# A nanobody against a Streptomyces STAS domain-containing protein

Target sequence: MDASSEDRPRGDVGFRQDGEGPVGVQYAAGGAWVIAARGDLDLTSLPPLDAALTAASAEHSQVILDVSGVTFGDSAFLNLMLRVHQNADLRVARPQPQLRRLLEITGADQVLDVRDDLDAVPRP

Starting nanobody, numbered sequentially along the chain: EVQLVESGGGLVQAGGSLRLSCVASGIIIEENNLAWYRQPPGNERDWVATIFDHSTLYADSVKGRFTVSRDNAKNTLYLQMNSLEPEDTATYYCWDIWNKIWGQGTLVTVSS

This is the structural model for those sequences.
């Protein structure tokens, strides 16, 4: 049992605790908002991630979605990412090989900014 | 057995239009991600468009000229190609991402 209680007065102050389900930690970095995602992402598991991405895209011009923990994504996940990208510049960071291939064969990688690292600071 | 059968290819002059069809069996087109690819002579297959539930993605080279649609009653995917250019000459393929099935292709030749 972890006795440490983290009492964060503002949930949007550049860091958000890891919750349950598909949304991991969230934090501000280099002018972008970073959201970690994990697990198998489909219509049944996506609503919390949808809410997090929608909120982030309304407040930040760049959102970085760290997908290193995503083991599966289907068309529902692709549709979510594309819809968020209409409202903000969405970077998809660290896709596992299956997701990277899905992004390639659907052409989504030609619309989304897909990167192998989680680097929130631009590298000239 | 999943099958995709393309048709509608042919010879057309630059500036013309063609509509390609991809008839599916063994899957329900409405429930699947389908894509159009094309293979220019002597080259690799290039992505053209992908249809999702609420959006369709297009390669930059075809945006504004090509439109994907579905007829769910006929289980058929369409590619409407307008303002065709010689660079659009290719064999066009329908691709089922989930089942990893290609159609046989249909040849489009755009003459200058």
């Amino acid at each position: 049992m972890d006795a440490s209680s983290e009492d964060r007065p503002r949930g949007d102050v550049g860091f958000r605790q890891d919750g349950e389900g598909p949304v991991g930690v969230q934090y501000a970095a280099g002018g972008a908002w970073v959201i970690a995602a994990r697990g198998d992402l489909d219509l049944t598991s996506l609503p919390p991630l949808d809410a997090a991405l929608t909120a982030a895209s309304a407040e930040h011009s760049q959102v970085i979605l760290d997908v290193s923990g995503v083991t599966f994504g289907d068309s529902a996940f692709l549709n979510l990412m594309l819809r968020v990208h209409q409202n903000a510049d969405l970077r998809v960071a660290r896709p596992q090989p299956q997701l990277r291939r899905l992004l390639e064969i659907t052409g989504a990688d030609q619309v989304l900014d897909v990167r192998d690292d989680l680097d929130a600071v631009p590298r000239p | 057995e999943v099958q995709l059968v393309e048709s509608g290819g042919g010879l057309v002059q630059a500036g013309g239009s063609l509509r390609l069809s991809c008839v599916a069996s063994g899957i329900i087109i409405e429930e699947n991600n389908l894509a159009w690819y094309r293979q220019p002579p002597g080259n690799e297959r290039d992505w053209v468009a992908t249809i999702f539930d609420h959006s369709t993605l297009y390669a930059d080279s075809v945006k504004g000229r090509f439109t994907v649609s579905r007829d769910n009653a006929k289980n058929t995917l369409y590619l409407q190609m307008n303002s065709l250019e010689p660079e659009d000459t290719a064999t066009y393929y329908c691709w089922d991402i989930w089942n990893k099935i290609w159609g046989q292709g249909t040849l489009v030749t755009v003459s200058s």

All structures and shifts in binding described here are computed predictions, not measurements.

## CDR2 and its neighbours along the target's helices

Round 1 tries Thr50Val in CDR2, which is predicted to make the binder inferior to the incumbent, here the starting design. The binder's Thr50 lies against target Thr106 and hydrogen-bonds to its backbone. Valine has nearly the same shape but no hydroxyl, and the variant finds no reliable binding position. The missing hydrogen bond is the likely cause, and Thr50 stays.

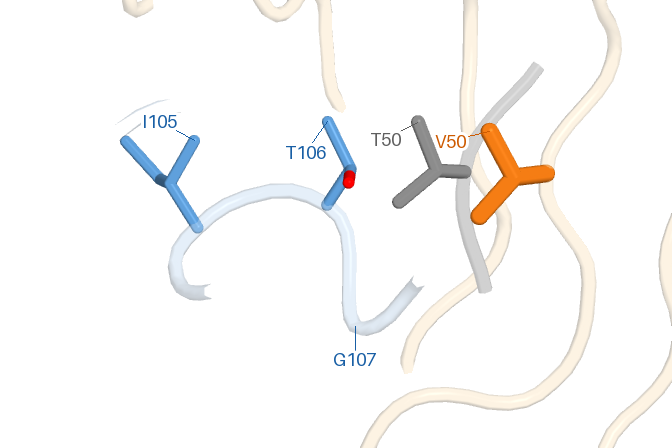
Thr50Val beside target Ile105, Thr106 and Gly107, with the old side chain gray, the new one orange and target residues blue. Dashes in these pictures mark polar contacts in a single prediction; the discussion ignores those that don't recur across predictions.

Round 2 combines Asn33Ile in CDR1 with Phe52Val and Ser55Phe in CDR2, and the predicted complex is tighter than the incumbent's. Ile33 keeps the asparagine's contact with target Ser75 and adds Thr106. The binder's Phe52 covered target Leu78, Asn79, Leu82 and Thr106, whereas Val52 meets only Leu78. Ser55 merely grazed target Asn79 and Leu82, but Phe55 rests on both and extends to Arg83 and Gln86.

In effect, the aromatic ring moves along the helix, where it can cover a leucine and the carbon stems of longer polar side chains. That may explain the gain, though no change is isolated. All three carry forward.

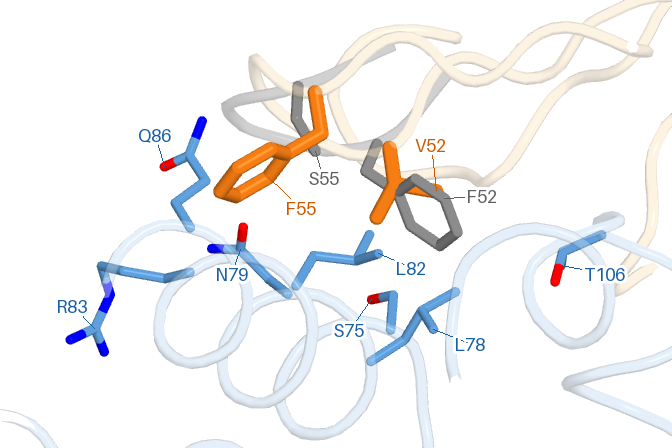
Phe52Val and Ser55Phe with target Leu78, Asn79, Leu82, Arg83 and Gln86.

If Ile33Val, Val52Lys and Phe55Leu are introduced in round 3, the predicted verdict for binding is severe impairment. The model cannot place this variant with confidence. The changes shorten the side chain at target Ser75 and Thr106, bring a charge toward the nonpolar target Leu78, and remove the ring over target Leu82. Any of these could contribute, and the incumbent stands.

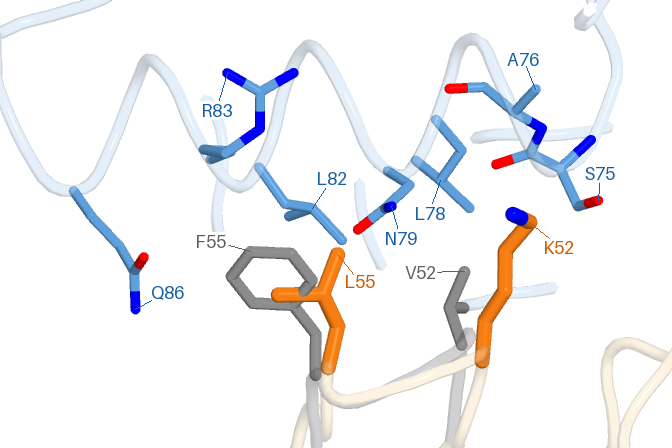
Phe55Leu and Val52Lys, laid onto the incumbent's pose, near target Leu78, Asn79, Leu82 and Arg83.

## CDR3 near target Phe72 and Ile105

In round 4, Trp98Met in CDR3 is expected to make the binder superior to the incumbent. The binder's Trp98 sat against target Phe72, while the slimmer, more flexible methionine only brushes target Leu102. Nearby, the binder's Trp95 gains contact with target Ile105. Removing a bulky ring may let CDR3 settle more comfortably, so the benefit could come through a neighbour. Met98 is kept.

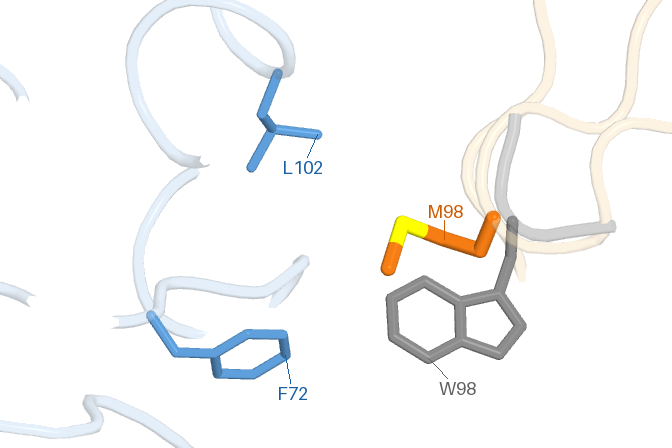
Trp98Met with target Phe72 and Leu102.

## CDR1 and CDR2 around target Ser75 and Asn79

With round 5's Ile33Lys, His54Tyr and Phe55Tyr, the modelled complex is much looser than the incumbent's. No dependable arrangement emerges. Lysine puts a charge where the binder's Ile33 met target Ser75 and Thr106. In CDR2, one tyrosine enlarges a residue that only skimmed target Asn79, and the other adds a hydroxyl to the ring over target Leu82. Burying unpaired polar groups is a possible cost. None of the changes is retained.

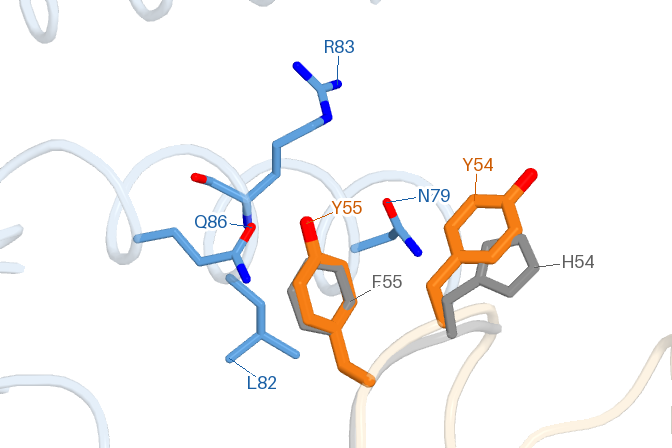
Phe55Tyr and His54Tyr, laid onto the incumbent's pose, near target Asn79, Leu82, Arg83 and Gln86.

Round 6 introduces Val52Tyr, His54Glu and Phe55Ala, and the computed verdict is impairment. The binder moves to another surface. Tyr52 meets target Val25 and Tyr27, Glu54 lightly touches target Arg94, and Ala55 sits on target Leu118. These positions previously faced the helix carrying target Leu78, Asn79 and Leu82. Losing the ring at 55 while adding one at 52 plausibly spoils that fit. The incumbent is unchanged.

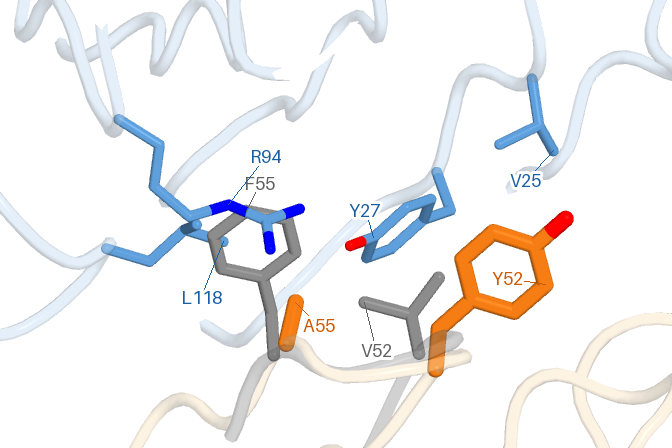
Phe55Ala and Val52Tyr, with the old binder laid onto the new pose, near target Val25, Tyr27, Arg94 and Leu118.

Round 7 pairs Glu31Asp in CDR1 with Asp53Gly in CDR2, making the binder superior to the incumbent in predicted binding. Glu31 had no stable partner, but Asp31 hydrogen-bonds through its backbone to target Ser75. Gly53 gives up the aspartate's hydrogen bond to target Asn79 and hardly reaches that residue. The binder's Leu57 also leaves target Leu82 and Val111.

The new bond uses the main chain, so the gain may reflect how the loops sit more than any side-chain pairing. The two changes cannot be judged separately, and both join the incumbent.

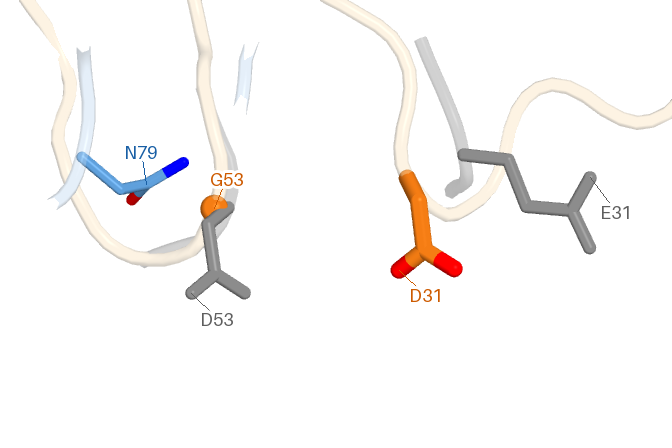
Asp53Gly and Glu31Asp, with target Asn79.

## The contacts at target Thr106 and Leu82

Round 8 brings together Thr50Ser, Phe55Asn and, in CDR3, Ile97Val, for a predicted complex far looser than the incumbent's. Ser50 preserves the hydrogen bond to the target's Thr106 backbone but loses threonine's close fit against that residue. Asn55 hydrogen-bonds to target Asn79 and still meets Leu82, but leaves Arg83 and Gln86. Val97 retains target Ile105 and Thr106.

Elsewhere, the binder's Trp95 loses target Ile105 and its Leu57 regains target Leu82. All three side chains shrink, and a new hydrogen bond apparently cannot repay the lost nonpolar surface. The set is dropped.

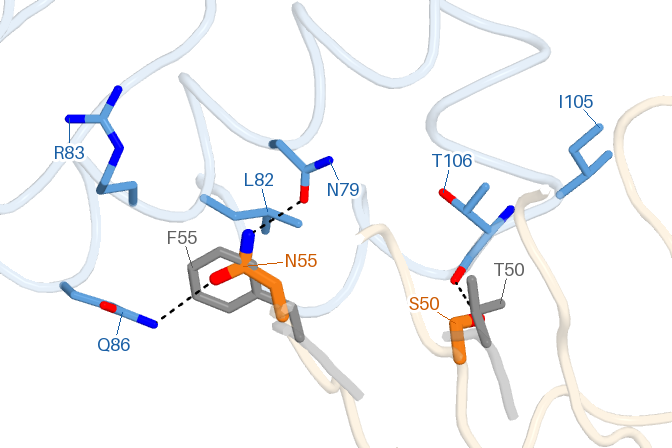
Phe55Asn and Thr50Ser with target Asn79, Leu82, Arg83, Gln86 and Thr106.

If round 9's Asp31Leu, Val52Pro and Gly53Ser are made, predicted binding suffers a large impairment. The variant has no convincing placement. In the incumbent, Asp31 bonds to target Ser75, Val52 rests on target Ser75 and Leu78, and Gly53 skims target Asn79. Adding proline while removing the adjacent glycine restricts the backbone and could distort CDR2, although Leu31 may also contribute. None carries forward.

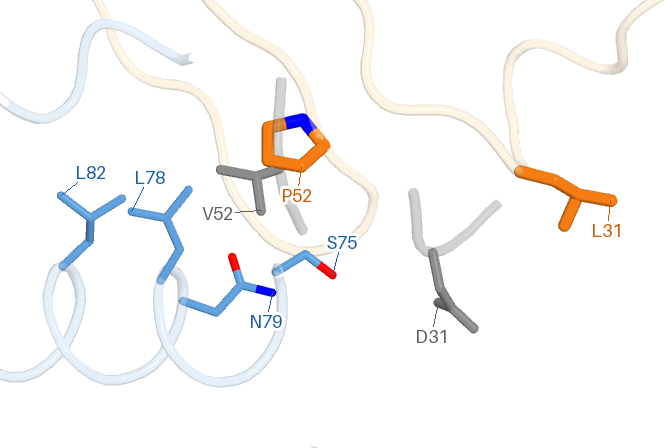
Val52Pro and Asp31Leu with target Ser75, Leu78, Asn79 and Leu82.

In round 10, Ile97Met is predicted to make the binder far inferior to the incumbent. The binder's Ile97 lies against target Ile105 and Thr106. Methionine keeps Ile105 and reaches Leu102, but lets go of Thr106. Both side chains are nonpolar and similar in volume, so shape probably matters: the compact, branched isoleucine seems to fill this spot better than a flexible chain. Ile97 remains.

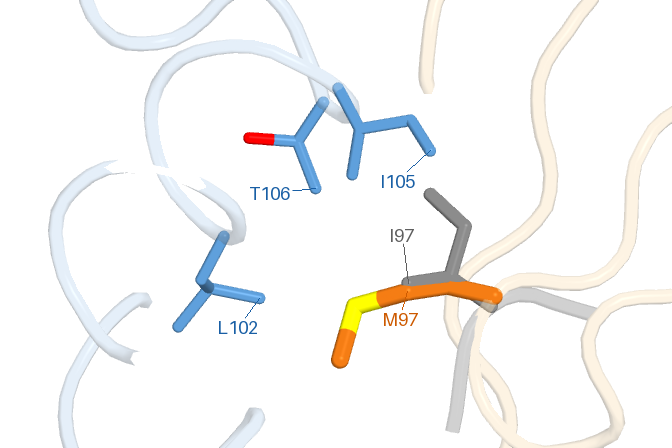
Ile97Met with target Leu102, Ile105 and Thr106.

## The loops facing target Ser75, Leu78 and Asn79

The binder bearing Val52Met, in round 11, forms a looser modelled complex than the incumbent. The binder's Val52 touches target Ser75 and Leu78, while Met52 trades Ser75 for Leu82. The binder's Leu57 also reaches target Leu82, but its Asp31 loses the backbone hydrogen bond to target Ser75. The longer side chain may nudge the binder away from that end of the helix. Val52 is retained.

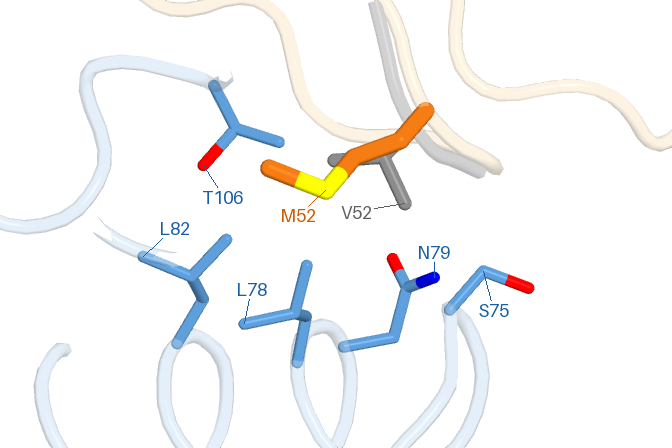
Val52Met with target Ser75, Leu78, Asn79 and Leu82.

For Ile33His, Gly53Asn and His54Thr in round 12, the computed verdict is heavy impairment. The binder's Ile33 had rested on target Ser75, with Gly53 and His54 at the fringe of target Asn79. The variant cannot be positioned reliably, so there are no new contacts to explain the result. A polar ring may suit position 33 poorly, but that change is not isolated. The incumbent holds.

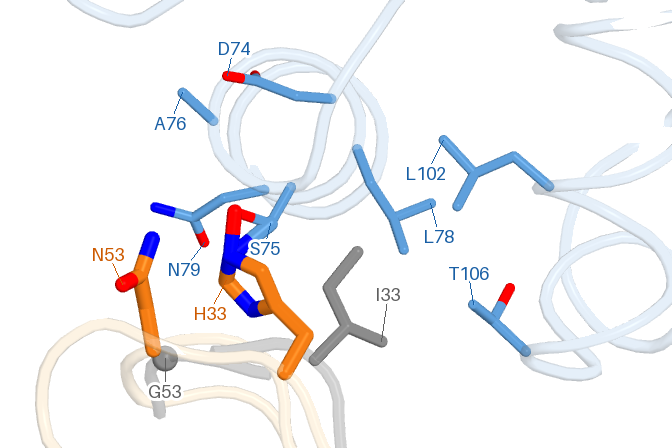
Ile33His and Gly53Asn with target Asp74, Ser75, Leu78, Asn79 and Thr106.

Round 13 joins Val52Met to Gly53Leu, which is expected to leave the binder far inferior to the incumbent. Met52 again shifts from target Ser75 toward Leu82, and the Asp31 hydrogen bond again disappears. Leu53 finds no lasting partner, where glycine had lightly touched target Asn79. The decline exceeds that for Val52Met alone, suggesting an added cost from leucine, perhaps because its nonpolar side chain stays exposed. Neither change is kept.

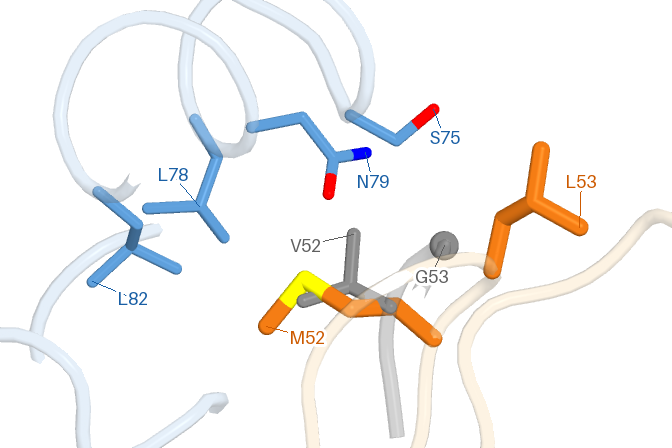
Val52Met and Gly53Leu with target Ser75, Leu78, Asn79 and Leu82.

## Across both helical patches

With Thr50Asn in round 14, the predicted complex is much looser than the incumbent's, and no trustworthy binding position is found. Asparagine can form hydrogen bonds, but its longer, flat amide is unlikely to reproduce the geometry of the binder's Thr50 at target Thr106. Together with the valine and serine variants, this suggests that the site needs both a closely placed hydroxyl and a small branched shape. Thr50 stays.

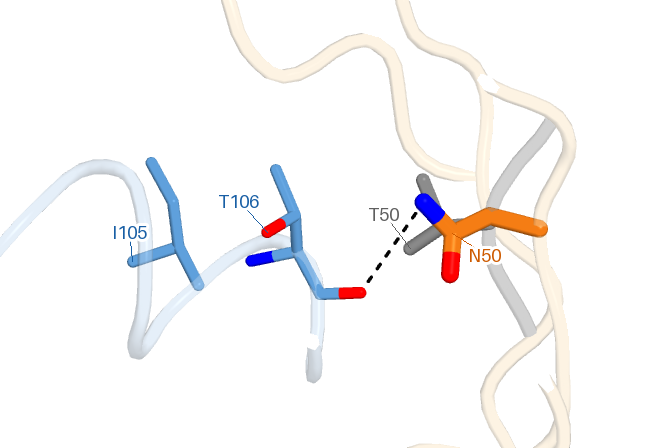
Thr50Asn beside target Ile105 and Thr106.

If Ile33Leu, Gly53Arg and Leu57Val are introduced in round 15, the predicted result is a large impairment. The changes alter the branching next to target Ser75, add a long charged side chain near target Asn79, and shorten the CDR2 residue that rests on target Ala108. The model settles on no credible complex, leaving the cause unresolved. All three are discarded.

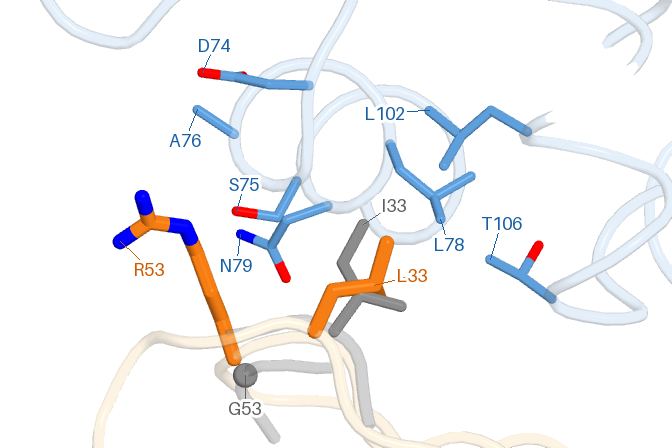
Ile33Leu and Gly53Arg with target Asp74, Ser75, Leu78, Asn79 and Thr106.

Round 16 tests Phe55Leu with Trp95Lys in CDR3, making the binder far inferior to the incumbent in computed binding. Leu55 keeps target Leu82 and Arg83 and picks up Asn79, but falls short of Gln86. Lys95 has no steady partner, whereas the tryptophan lay against target Ile105. The binder's Leu57 gains target Leu82 and Val111, while its Asp31 loses the bond to target Ser75. Removing an aromatic ring from each patch probably outweighs the additions. Phe55 and Trp95 remain.

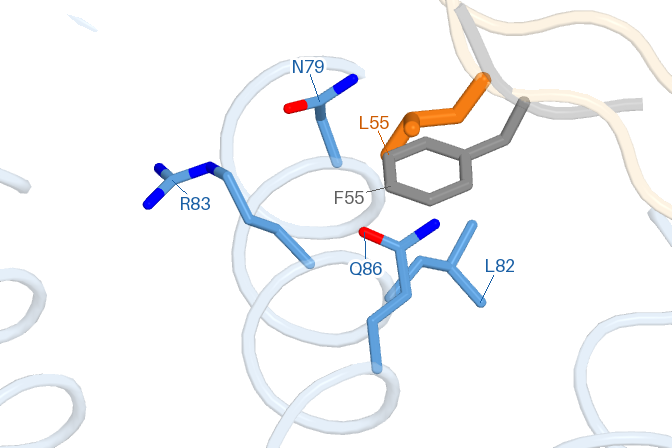
Phe55Leu with target Asn79, Leu82, Arg83 and Gln86.

The binder bearing Val52Met and Ile97Val, in round 17, forms a much looser predicted complex than the incumbent. Met52 repeats its shift toward target Leu82, again with loss of the Asp31 hydrogen bond. Val97 touches target Ile105 and Thr106 just as isoleucine did, so the contacts do not explain why the pair fares worse than Val52Met alone. Being one carbon smaller, valine may fill the space less completely. The pair is not adopted.

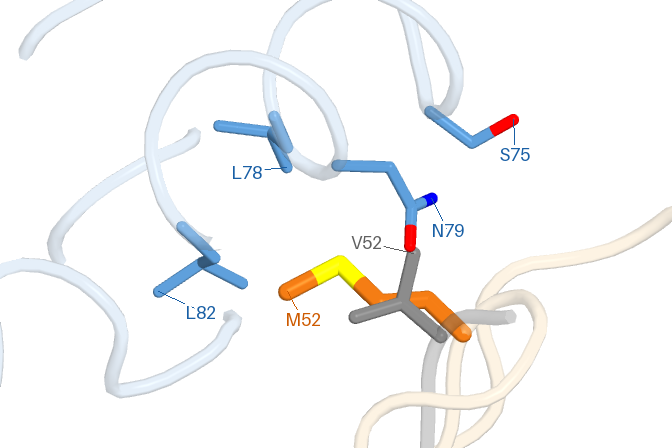
Val52Met with target Ser75, Leu78, Asn79 and Leu82.

If Gly53His is introduced in round 18, the predicted verdict is essentially no change. The binder's His53 lies against target Asn79, which glycine only grazed, yet the fuller contact brings no clear benefit. The position evidently has room for a polar ring, so size alone is unlikely to explain the leucine result. The incumbent keeps Gly53.

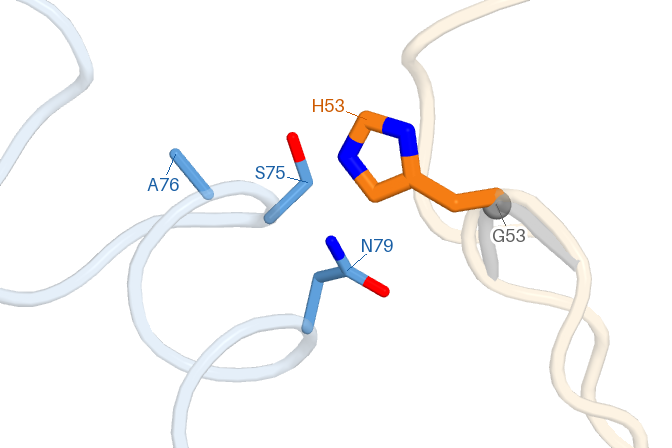
Gly53His with target Ser75, Ala76 and Asn79.

## What the target wants from a binder

The best design is the one from round 7, carrying Glu31Asp, Asn33Ile, Phe52Val, Asp53Gly, Ser55Phe and Trp98Met. It is predicted to bind far better than the starting nanobody, and its interface is modelled with confidence.

Best design: EVQLVESGGGLVQAGGSLRLSCVASGIIIEDNILAWYRQPPGNERDWVATIVGHFTLYADSVKGRFTVSRDNAKNTLYLQMNSLEPEDTATYYCWDIMNKIWGQGTLVTVSS

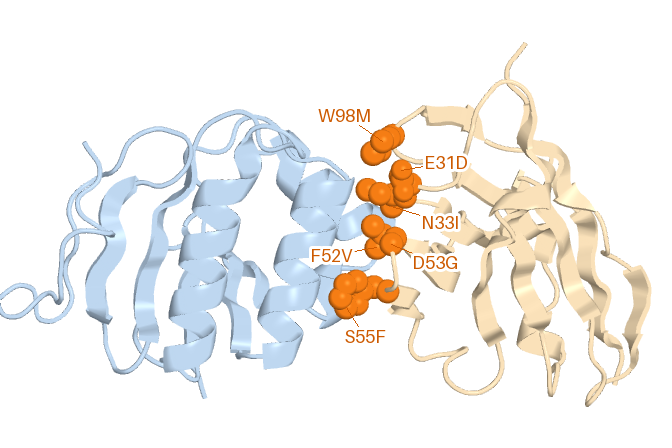
The whole final complex, with the target pale blue, the binder pale orange and the side chains that differ from the start as orange spheres.

Around target Ile105 and Thr106, the predictions favor hydrogen bonds to the backbone, surrounded by closely fitted nonpolar side chains. The binder's framework residues Tyr37 and Trp47, never varied here, bond to the backbones of target Ile105 and Thr106 respectively, and Trp47 also covers target Gly107 and Gln110. Binder position 50 favors threonine and position 97 isoleucine, with even close relatives faring poorly. The binder's Trp95 adds cover on target Ile105, and its Leu57 meets target Ala108. Position 98 favors methionine over tryptophan, and in the best design it rests on target Asp74.

Along the helix from target Ser75 to Gln86, the predictions favor a compact valine at binder position 52 and a phenylalanine at 55 that spans target Leu82, Arg83 and Gln86. The binder's Ile33 and the backbone of its Asp31 hold target Ser75. The support for positions 31, 33, 55 and 95 comes from grouped changes and is less direct. Position 53 accepts glycine or histidine.

The predictions argue against lengthening the side chain at 52, shrinking or reshaping those at 50 and 97, and placing leucine at 53. Combinations that put lysine at a nonpolar contact or replace Phe55 also fare poorly. Extra contact with target Asn79 or Leu82 is no guarantee of better predicted binding, especially when it comes with a lost hold on target Ser75 or Thr106.